# Mutating a minibinder against a Thermosporothrix acetyltransferase

Our starting design is a minibinder of 77 residues, folded into three helices. Its first two helices lie against a helix of the target, the ribosomal-protein-alanine N-acetyltransferase from Thermosporothrix, and its remaining contacts spread over nearby loops and strands.

Here is the target: MMIAETERLRVRYLRDDDFQEMHALCSDPLAMRFMGDGSTLTAEQVTTWIEKSQWNYQDHRFGCFAVETRAERQFVGFCGLVYPHEHQNHVEIIYAFSQPHWGKGYATEAARAVLDYGFTRCNLPRIVATIVPANTASRRIAEKLGMRFVGIVQDAGEDVAFYELLNPQQH

And here is the starting binder: MSEREEEARELLRQLNDLFWRLFRNRRAEGAERLEKRLRELWRRVMREGVKSPEEAEELRRRIREIREELDAMRRRR

Backbone model:
């Protein structure tokens, strides 16, 4: 259930009882503005995402994960590894955090732990991030994580800043 | 694991990919209806699996139709 523990955070599988916290986050237009196409999610979409993540854990040991504080077990957001394309070799890292928990470095801390999990436990050869070019905060996070900027590419008809990190144990 | 079980898992992986692609294009006209079709198909495969080679081919055809609609929707944006 827990996939990583950091100085301040626990990263774990989503549970059905995460619905309320996930829905509150996914209903917030500011928190979601750079996630996907920037629109918010309905209750049914959140329920479906939790269900799909639970199936993904069984299939390949990763998906969207809940992030909570170590001390109080307070939900603060999600961070996960997802399949964005039919090719299945492009595992992408995604994350979003509830507004009260911004400005604390949680995104970088959680993402570093999820990248390590993907490389060491899931044996992934590389992990990518596709970031809206104007999202300078997420681009800085990718850089802090050691991800290499590959360039601006087209994805689904839109420009994205493409970052990658190769598994240091594989080349 | 059986051949039918492997087919069901492969279909679920393809459906997961389409959910993610649609997640990036939810504002487009027709996206809500397409997502409903994806959810229905996902739950059908999750609950019933794949019962025959003929059913597997029907499910693949339905997935391909959704993929084509998604591709067409994005081009119109």
């Amino acid at each position: 259930m827990m996939i990583a523990e950091t100085e301040r955070l626990r990263v774990r599988y989503l549970r059905d009882d995460d619905f309320q916290e996930m829905h509150a986050l996914c209903s917030d237009p500011l928190a979601m503005r750079f996630m996907g196409d920037g629109s918010t999610l309905t209750a049914e979409q959140v329920t479906t995402w939790i269900e799909k993540s639970q199936w993904n854990y069984q299939d390949h040991r990763f998906g969207c994960f809940a992030v909570e504080t170590r001390a109080e077990r307070q939900f603060v957001g999600f961070c996960g590894l997802v399949y964005p394309h039919e090719h299945q070799n492009h595992v992408e890292i995604i994350y979003a955090f509830s507004q009260p928990h911004w400005g604390k470095g949680y995104a970088t801390e959680a993402a570093r732990a999820v990248l390590d999990y993907g490389f060491t436990r899931c044996n992934l050869p590389r992990i990518v991030a596709t970031i809206v070019p104007a999202n300078t905060a997420s681009r800085r996070i990718a850089e802090k994580l050691g991800m290499r900027f590959v360039g601006i590419v087209q994805d689904a008809g839109e420009d994205v800043a493409f970052y990658e990190l190769l598994n240091p144990q594989q080349h | 694991m059986s051949e039918r079980e492997e087919e069901a898992r492969e279909l679920l992986r393809q459906l997961n990919d389409l959910f993610w692609r649609l997640f990036r294009n939810r504002r487009a006209e027709g996206a809500e209806r397409l997502e409903k079709r994806l959810r229905e198909l996902w739950r059908r495969v999750m609950r019933e699996g794949v019962k025959s080679p003929e059913e597997a081919e029907e499910l693949r055809r339905r997935i391909r139709e959704i993929r084509e609609e998604l591709d067409a929707m994005r081009r119109r944006r």

The binder's Arg9, Leu12, Arg13, Trp42 and Met46 gather around Trp55 on that target helix. Farther along, the binder's Trp20 and Phe23 rest on hydrophobic patches, while the loop after its first helix meets the target's Asp37.

Every structure we discuss is a model, and every effect on binding comes from calculation rather than experiment. We compare each mutant with the parent sequence, meaning the best design so far.

## M46Y

We begin in the binder's second helix, where Met46 leans on the target's Trp55. Replacing it with tyrosine is computed to be unfavorable. The tyrosine still reaches Trp55, and the binder's Trp42 gains contact with the target's Glu51, so the contacts offer no clear explanation. Perhaps flexible methionine fits better than a rigid ring. Met46 stays.

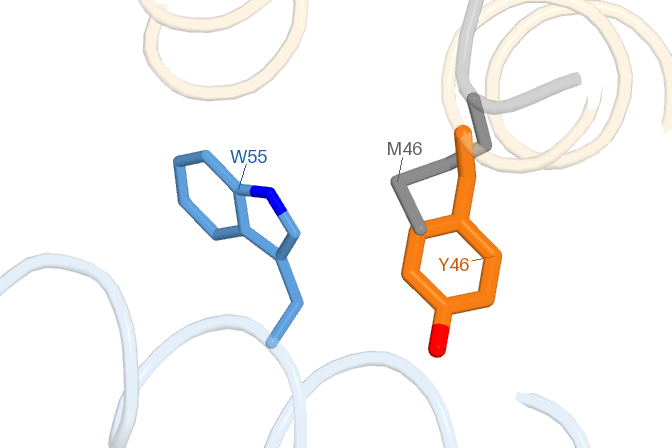
M46Y beside the target's Trp55, with the old side chain in gray, the new one in orange and the target in blue. In every panel, a dashed line is a polar contact in that particular model; the text follows the consensus of the predictions, so the two can differ.

## R9E

Arg9, in the binder's first helix, lies against the target's Trp55 and forms a salt bridge with its Asp59. Glutamate here is computed to be unfavorable, so we keep arginine. The new side chain only grazes Trp55 and cannot pair with Asp59, which probably accounts for the cost.

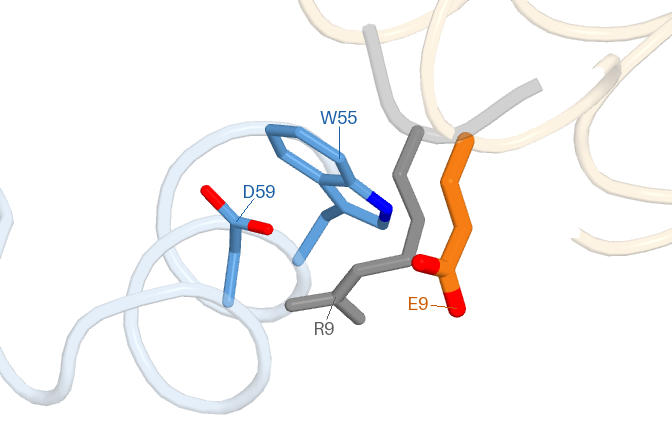
R9E with the target's Trp55 and Asp59.

## R26Q

In the binder's loop, Arg26 makes a salt bridge with the target's Asp37, hydrogen bonds to Ser39 and Thr40, and a contact with Leu41. We change it to glutamine, and the mutation is computed to be favorable.

Gln26 gives up the salt bridge but keeps its backbone hydrogen bond to Asp37, still touches Ser39, and gains a hydrogen bond to the target's Gln45, as the binder's Glu35 loses its own. A shorter, neutral amide may suit this polar spot better. R26Q joins the parent sequence.

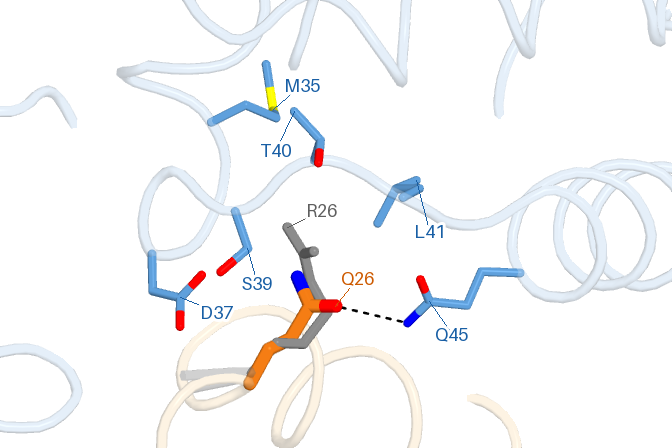
R26Q among the target's Met35, Asp37, Ser39, Thr40, Leu41 and Gln45.

## R27W

Next door, the binder's Arg27 hydrogen-bonds to the target's Asp37 through both its backbone and its side chain. A tryptophan here is computed to be strongly unfavorable. The ring rests on Asp37 and the binder's backbone bond survives, but the side-chain bond to the target's backbone disappears. Some contacts with the target's Trp55 and Asn56 go too, suggesting that the bulk shifts the binder. We retain Arg27.

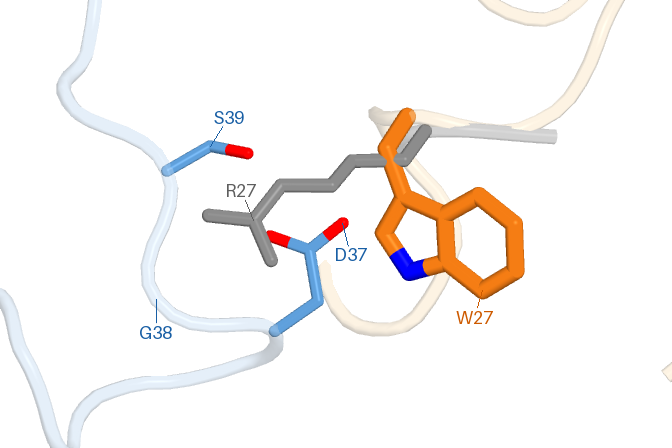
R27W next to the target's Asp37, Gly38 and Ser39.

## N16I

Back on the binder's first helix, Asn16 forms a hydrogen bond with the target's Asn56. What happens with isoleucine? This mutation is computed to be favorable.

Ile16 trades the hydrogen bond for packing against the target's Lys52 and Trp55. The lysine's carbon chain and the tryptophan's ring offer a nonpolar surface, and covering it is probably worth more than the lost bond. The parent sequence now carries R26Q/N16I.

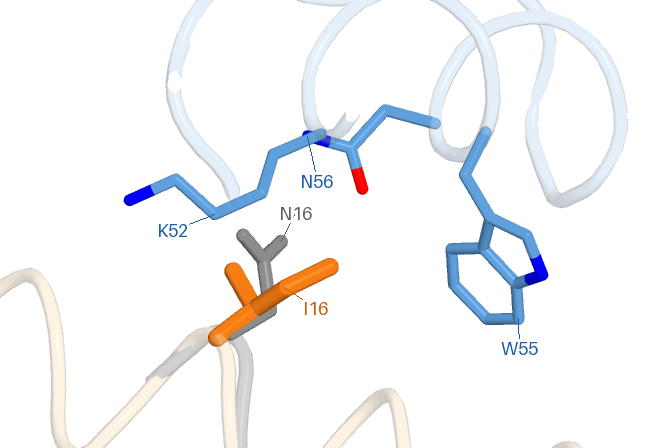
N16I with the target's Lys52, Trp55 and Asn56.

## D17A

Asp17, also on the binder's first helix, only brushes the target's Pro84, His85 and Glu86. Trimming it to alanine is computed to be strongly unfavorable. The mutant cannot be placed reliably on the target, and the aspartate's faint contacts do not tell us why. Asp17 remains.

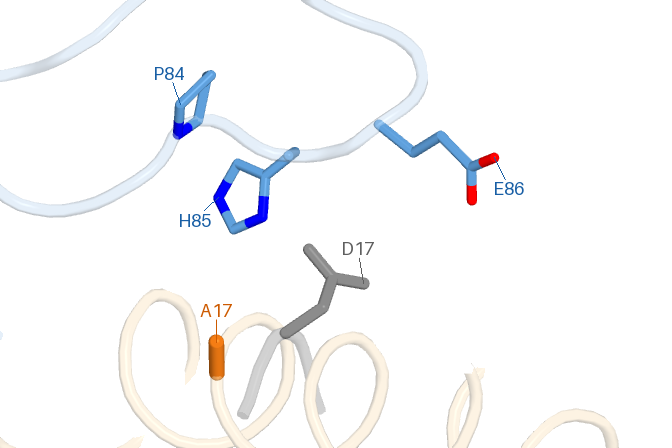
D17A laid onto the parent's pose, near the target's Pro84, His85 and Glu86.

## F19Y

The binder's Phe19 extends from the first helix onto the target's Thr48 and Lys52. Tyrosine adds a hydroxyl to this ring, and the addition is computed to be strongly unfavorable. Tyr19 touches the same partners, so the cause is uncertain. The hydroxyl may be crowded, or buried without a hydrogen bond. We stay with phenylalanine.

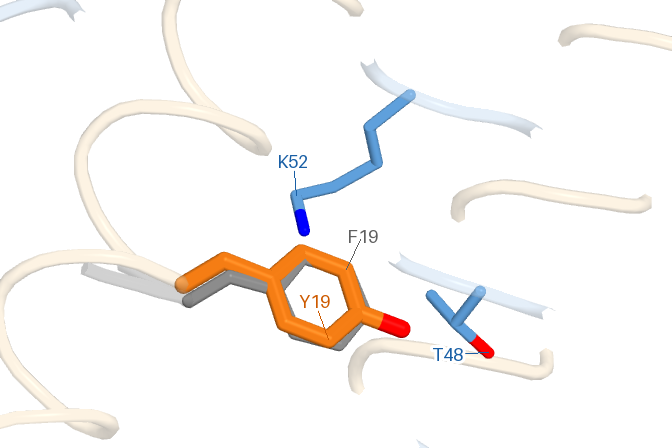
F19Y against the target's Thr48 and Lys52.

## W42F

Trp42, on the binder's second helix, covers the target's Lys52 and Trp55. Shrinking it to phenylalanine is computed to be neutral. Phe42 keeps Lys52 and exchanges Trp55 for the target's Glu51, so a smaller aromatic ring seems to serve about as well. With no gain, the parent sequence stands.

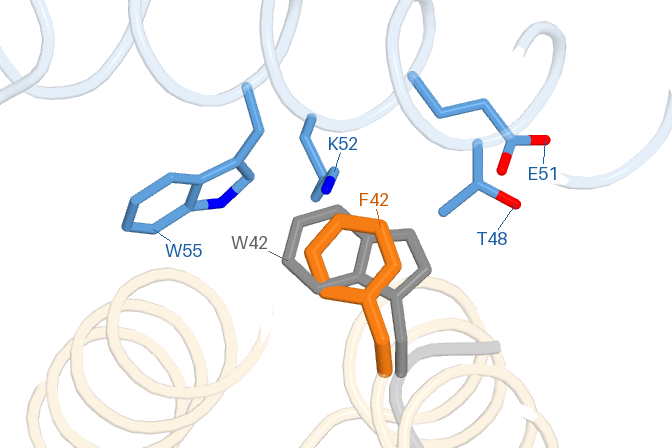
W42F with the target's Thr48, Glu51, Lys52 and Trp55.

## E40A

On the same binder helix, Glu40 has no lasting contact with the target. Alanine in its place is computed to make little difference. It finds no partner either, as we might expect outside the interface, and it is not carried forward.

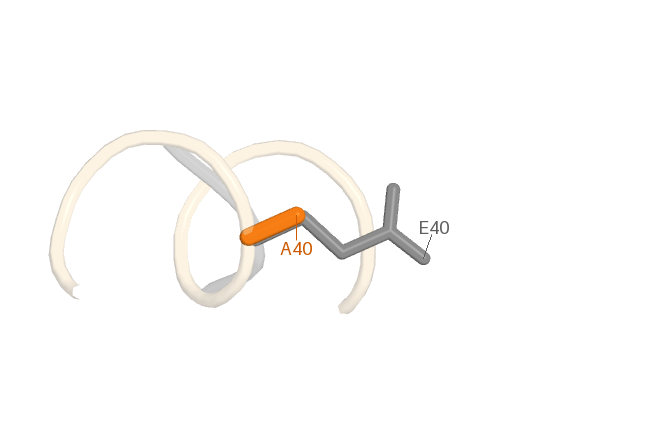
E40A, with no target residue close enough to draw.

## R27Q

We return to the binder's loop residue Arg27, which touches and hydrogen-bonds to the target's Asp37, and substitute glutamine. The effect is computed to be neutral. Gln27 preserves those interactions and adds a hydrogen bond to the target's Ser39. This suggests that hydrogen bonding matters more here than positive charge. The parent sequence keeps arginine.

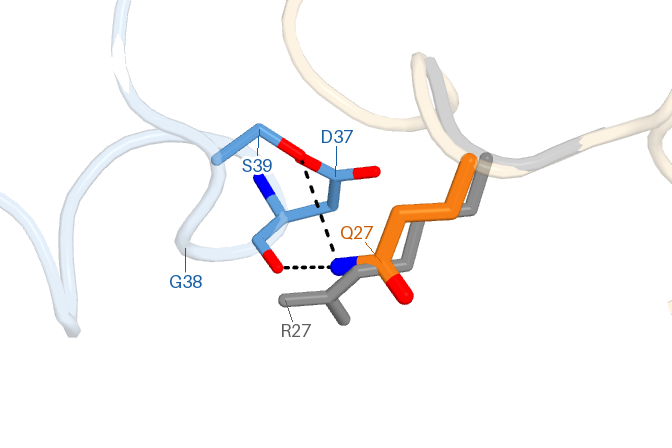
R27Q beside the target's Asp37, Gly38 and Ser39.

## R39H

From the binder's second helix, Arg39 forms a salt bridge with the target's Glu44 and rests on Thr48. Histidine is computed to be about equally favorable. It lies against both residues and hydrogen-bonds to Thr48, while the binder's Arg43 loses its links to the target's Thr48 and Glu51. Gains and losses plausibly cancel, and Arg39 stays.

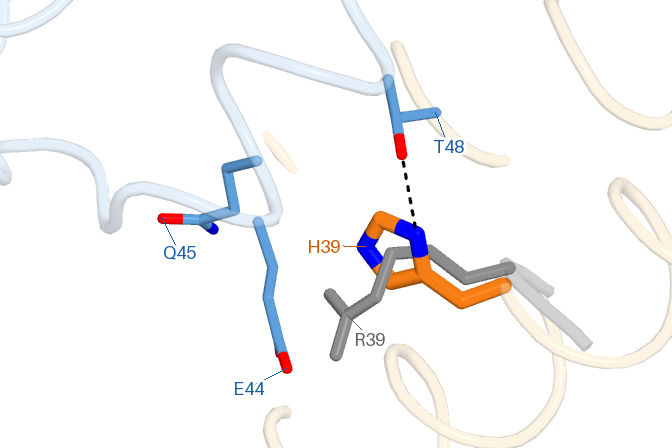
R39H with the target's Glu44, Gln45 and Thr48.

## E35Q

Earlier in that binder helix, Glu35 sits against the target's Gln45. Glutamine keeps the shape and removes the charge, a change computed to be strongly unfavorable. Gln35 scarcely reaches Gln45, and elsewhere the binder loses its Trp20 contact with the target's Trp49 and its Arg43 bond to the target's Thr48. Neutral R39H shares those last losses, so the size of the penalty is hard to explain. We keep glutamate.

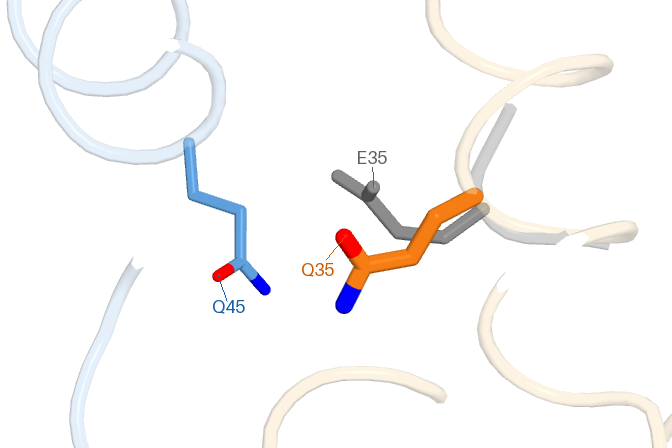
E35Q next to the target's Gln45.

## N25D

Asn25, in the binder's loop, makes only glancing contact with the target's Asp37. Turning it into aspartate is computed to be strongly unfavorable, and we leave it behind. The contact remains faint, but it now brings negative charges near each other, so repulsion is a plausible cause. The binder's Arg43 also lets go of the target's Thr48 and Glu51.

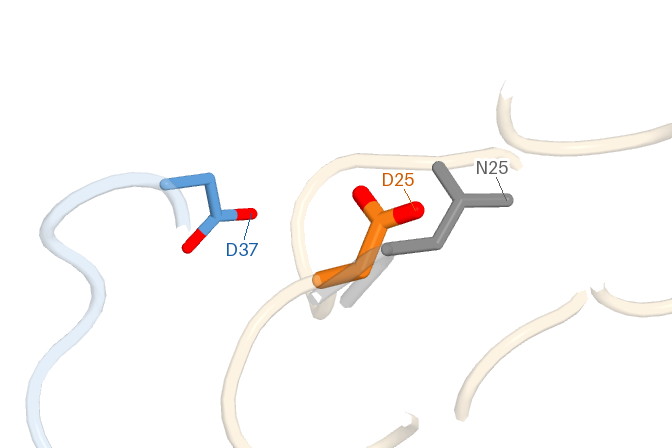
N25D near the target's Asp37.

## W20V

Trp20 reaches from the binder's first helix to the target's Trp49, Val82 and Ile94. Valine at this position is computed to be strongly unfavorable. It loses all of those partners and touches the target's Pro84 instead. Although hydrophobic, valine is probably too small to fill the space, and Trp20 remains.

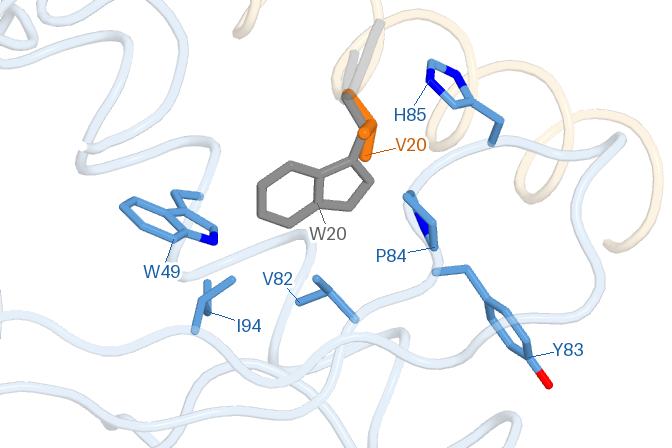
W20V among the target's Trp49, Val82, Tyr83, Pro84, His85 and Ile94.

## R77Y

At the binder's C terminus, Arg77 hydrogen-bonds to the backbone of the target's Ala156 and pairs with Glu158. The tyrosine mutant is computed to be strongly unfavorable, and it yields no trustworthy model of the complex. Losing the charge pair may contribute, but we have no new contacts to judge by. Arginine stays.

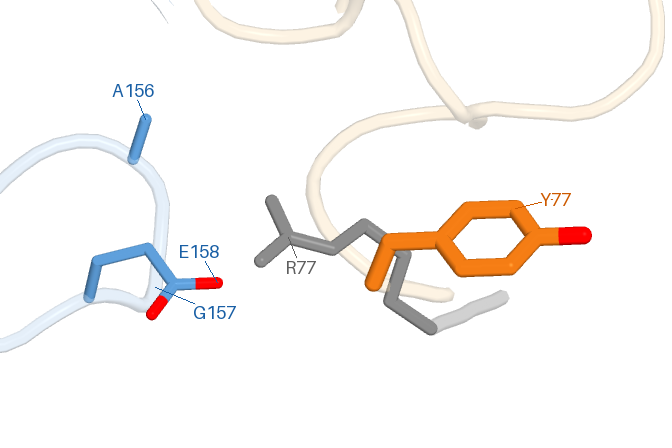
R77Y laid onto the parent's pose, beside the target's Ala156, Gly157 and Glu158.

## R27A

Now we cut the binder's Arg27, still holding the target's Asp37, down to alanine. This is computed to be unfavorable. Ala27 retains only its backbone bond to Asp37, and the binder's Arg77 also loses its contacts. Arginine and glutamine both bond to the target's backbone here, whereas alanine and tryptophan do not, so that bond seems to matter. The parent sequence is unchanged.

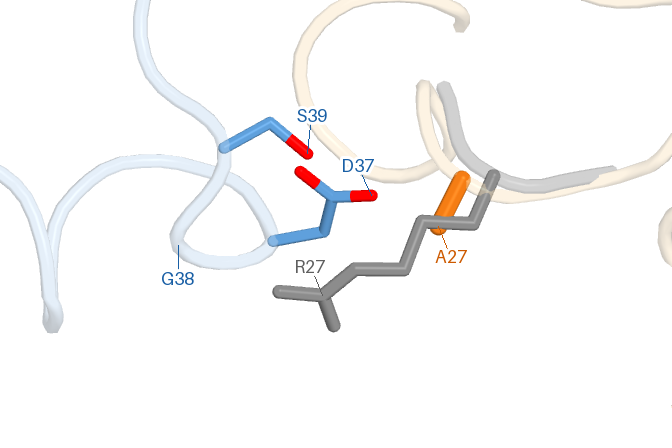
R27A with the target's Asp37, Gly38 and Ser39.

## N25H

The binder's loop residue Asn25, just within reach of the target's Asp37, now becomes histidine. The mutation is computed to be neutral, and we do not adopt it. His25 settles against the target's Ala156 and the binder's Arg24 bonds to the target's Thr130, perhaps offsetting the loss of the binder's Arg77 contacts. Tolerance of histidine supports the idea that aspartate's problem is its charge.

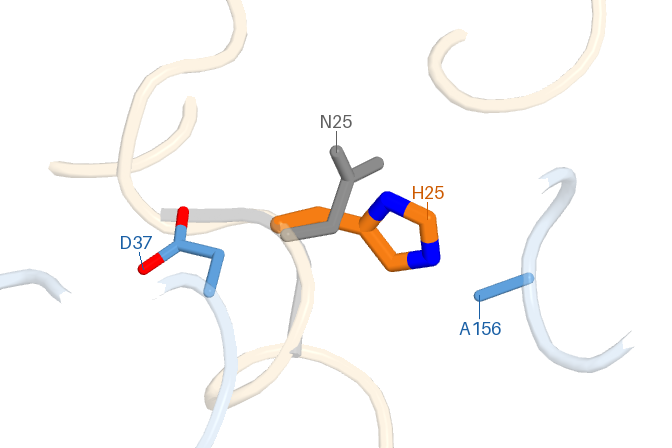
N25H with the target's Asp37 and Ala156.

## R9E with R26Q/N16I

In the current parent sequence, Arg9 on the first helix still touches the target's Trp55 and pairs with Asp59. Glutamate in this background is computed to be strongly unfavorable. Glu9 loses the Trp55 contact and sits close to Asp59, probably turning attraction into repulsion. We keep Arg9.

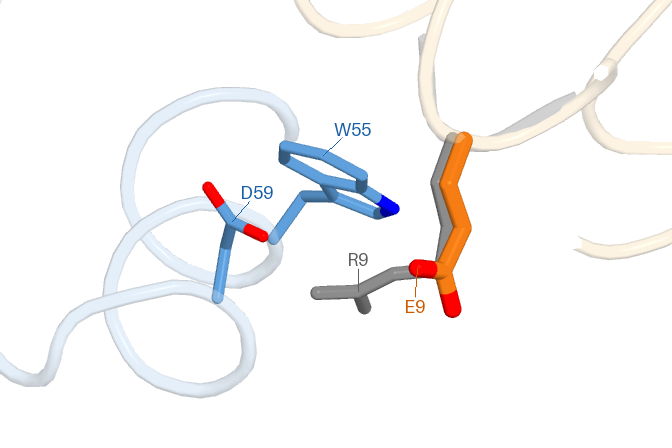
R9E beside the target's Trp55 and Asp59.

## R26Q/N16I and what this target wants

The best design overall carries R26Q/N16I. It is predicted to bind better than the starting design, and its interface is modelled with confidence.

Here is its sequence: MSEREEEARELLRQLIDLFWRLFRNQRAEGAERLEKRLRELWRRVMREGVKSPEEAEELRRRIREIREELDAMRRRR

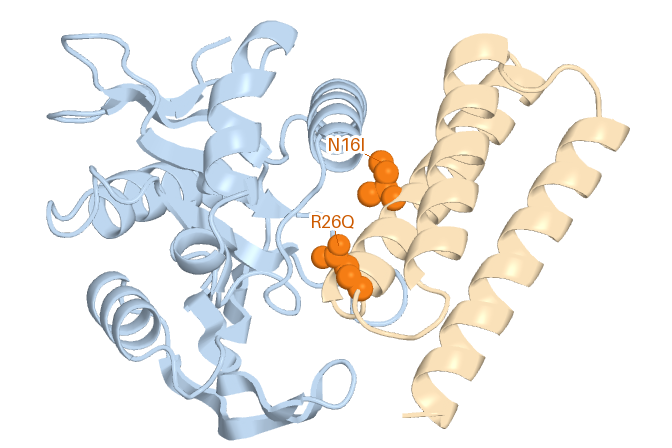
The whole final complex, with the target in pale blue, the binder in pale orange and the R26Q/N16I side chains as orange spheres.

The predictions favor a hydrophobic face on the binder's first helix. That means isoleucine at 16 against the target's Lys52 and Trp55, phenylalanine at 19 against Thr48 and Lys52, and a large ring at 20 reaching Trp49, Val82 and Ile94. On the binder's second helix, position 42 accepts either tryptophan or phenylalanine, while 46 prefers methionine to tyrosine. The binder's Leu12, Arg13, Phe23 and Arg24 also line the interface, though no mutant tests them.

Around that face, the predictions favor matched polar groups: arginine at binder position 9 for the target's Asp59, glutamine at 26 for its Gln45, and arginine or glutamine at 27 for the backbone of its Asp37. They also favor keeping the binder's Asp17, Glu35 and Arg77, for less clear reasons, while positions 39 and 40 tolerate the changes tried.

By the same predictions, we should avoid negative charge at binder positions 9 and 25, near target aspartates, along with an added hydroxyl at 19, a small side chain at 20, and residues at 27 that give up the side-chain hydrogen bond.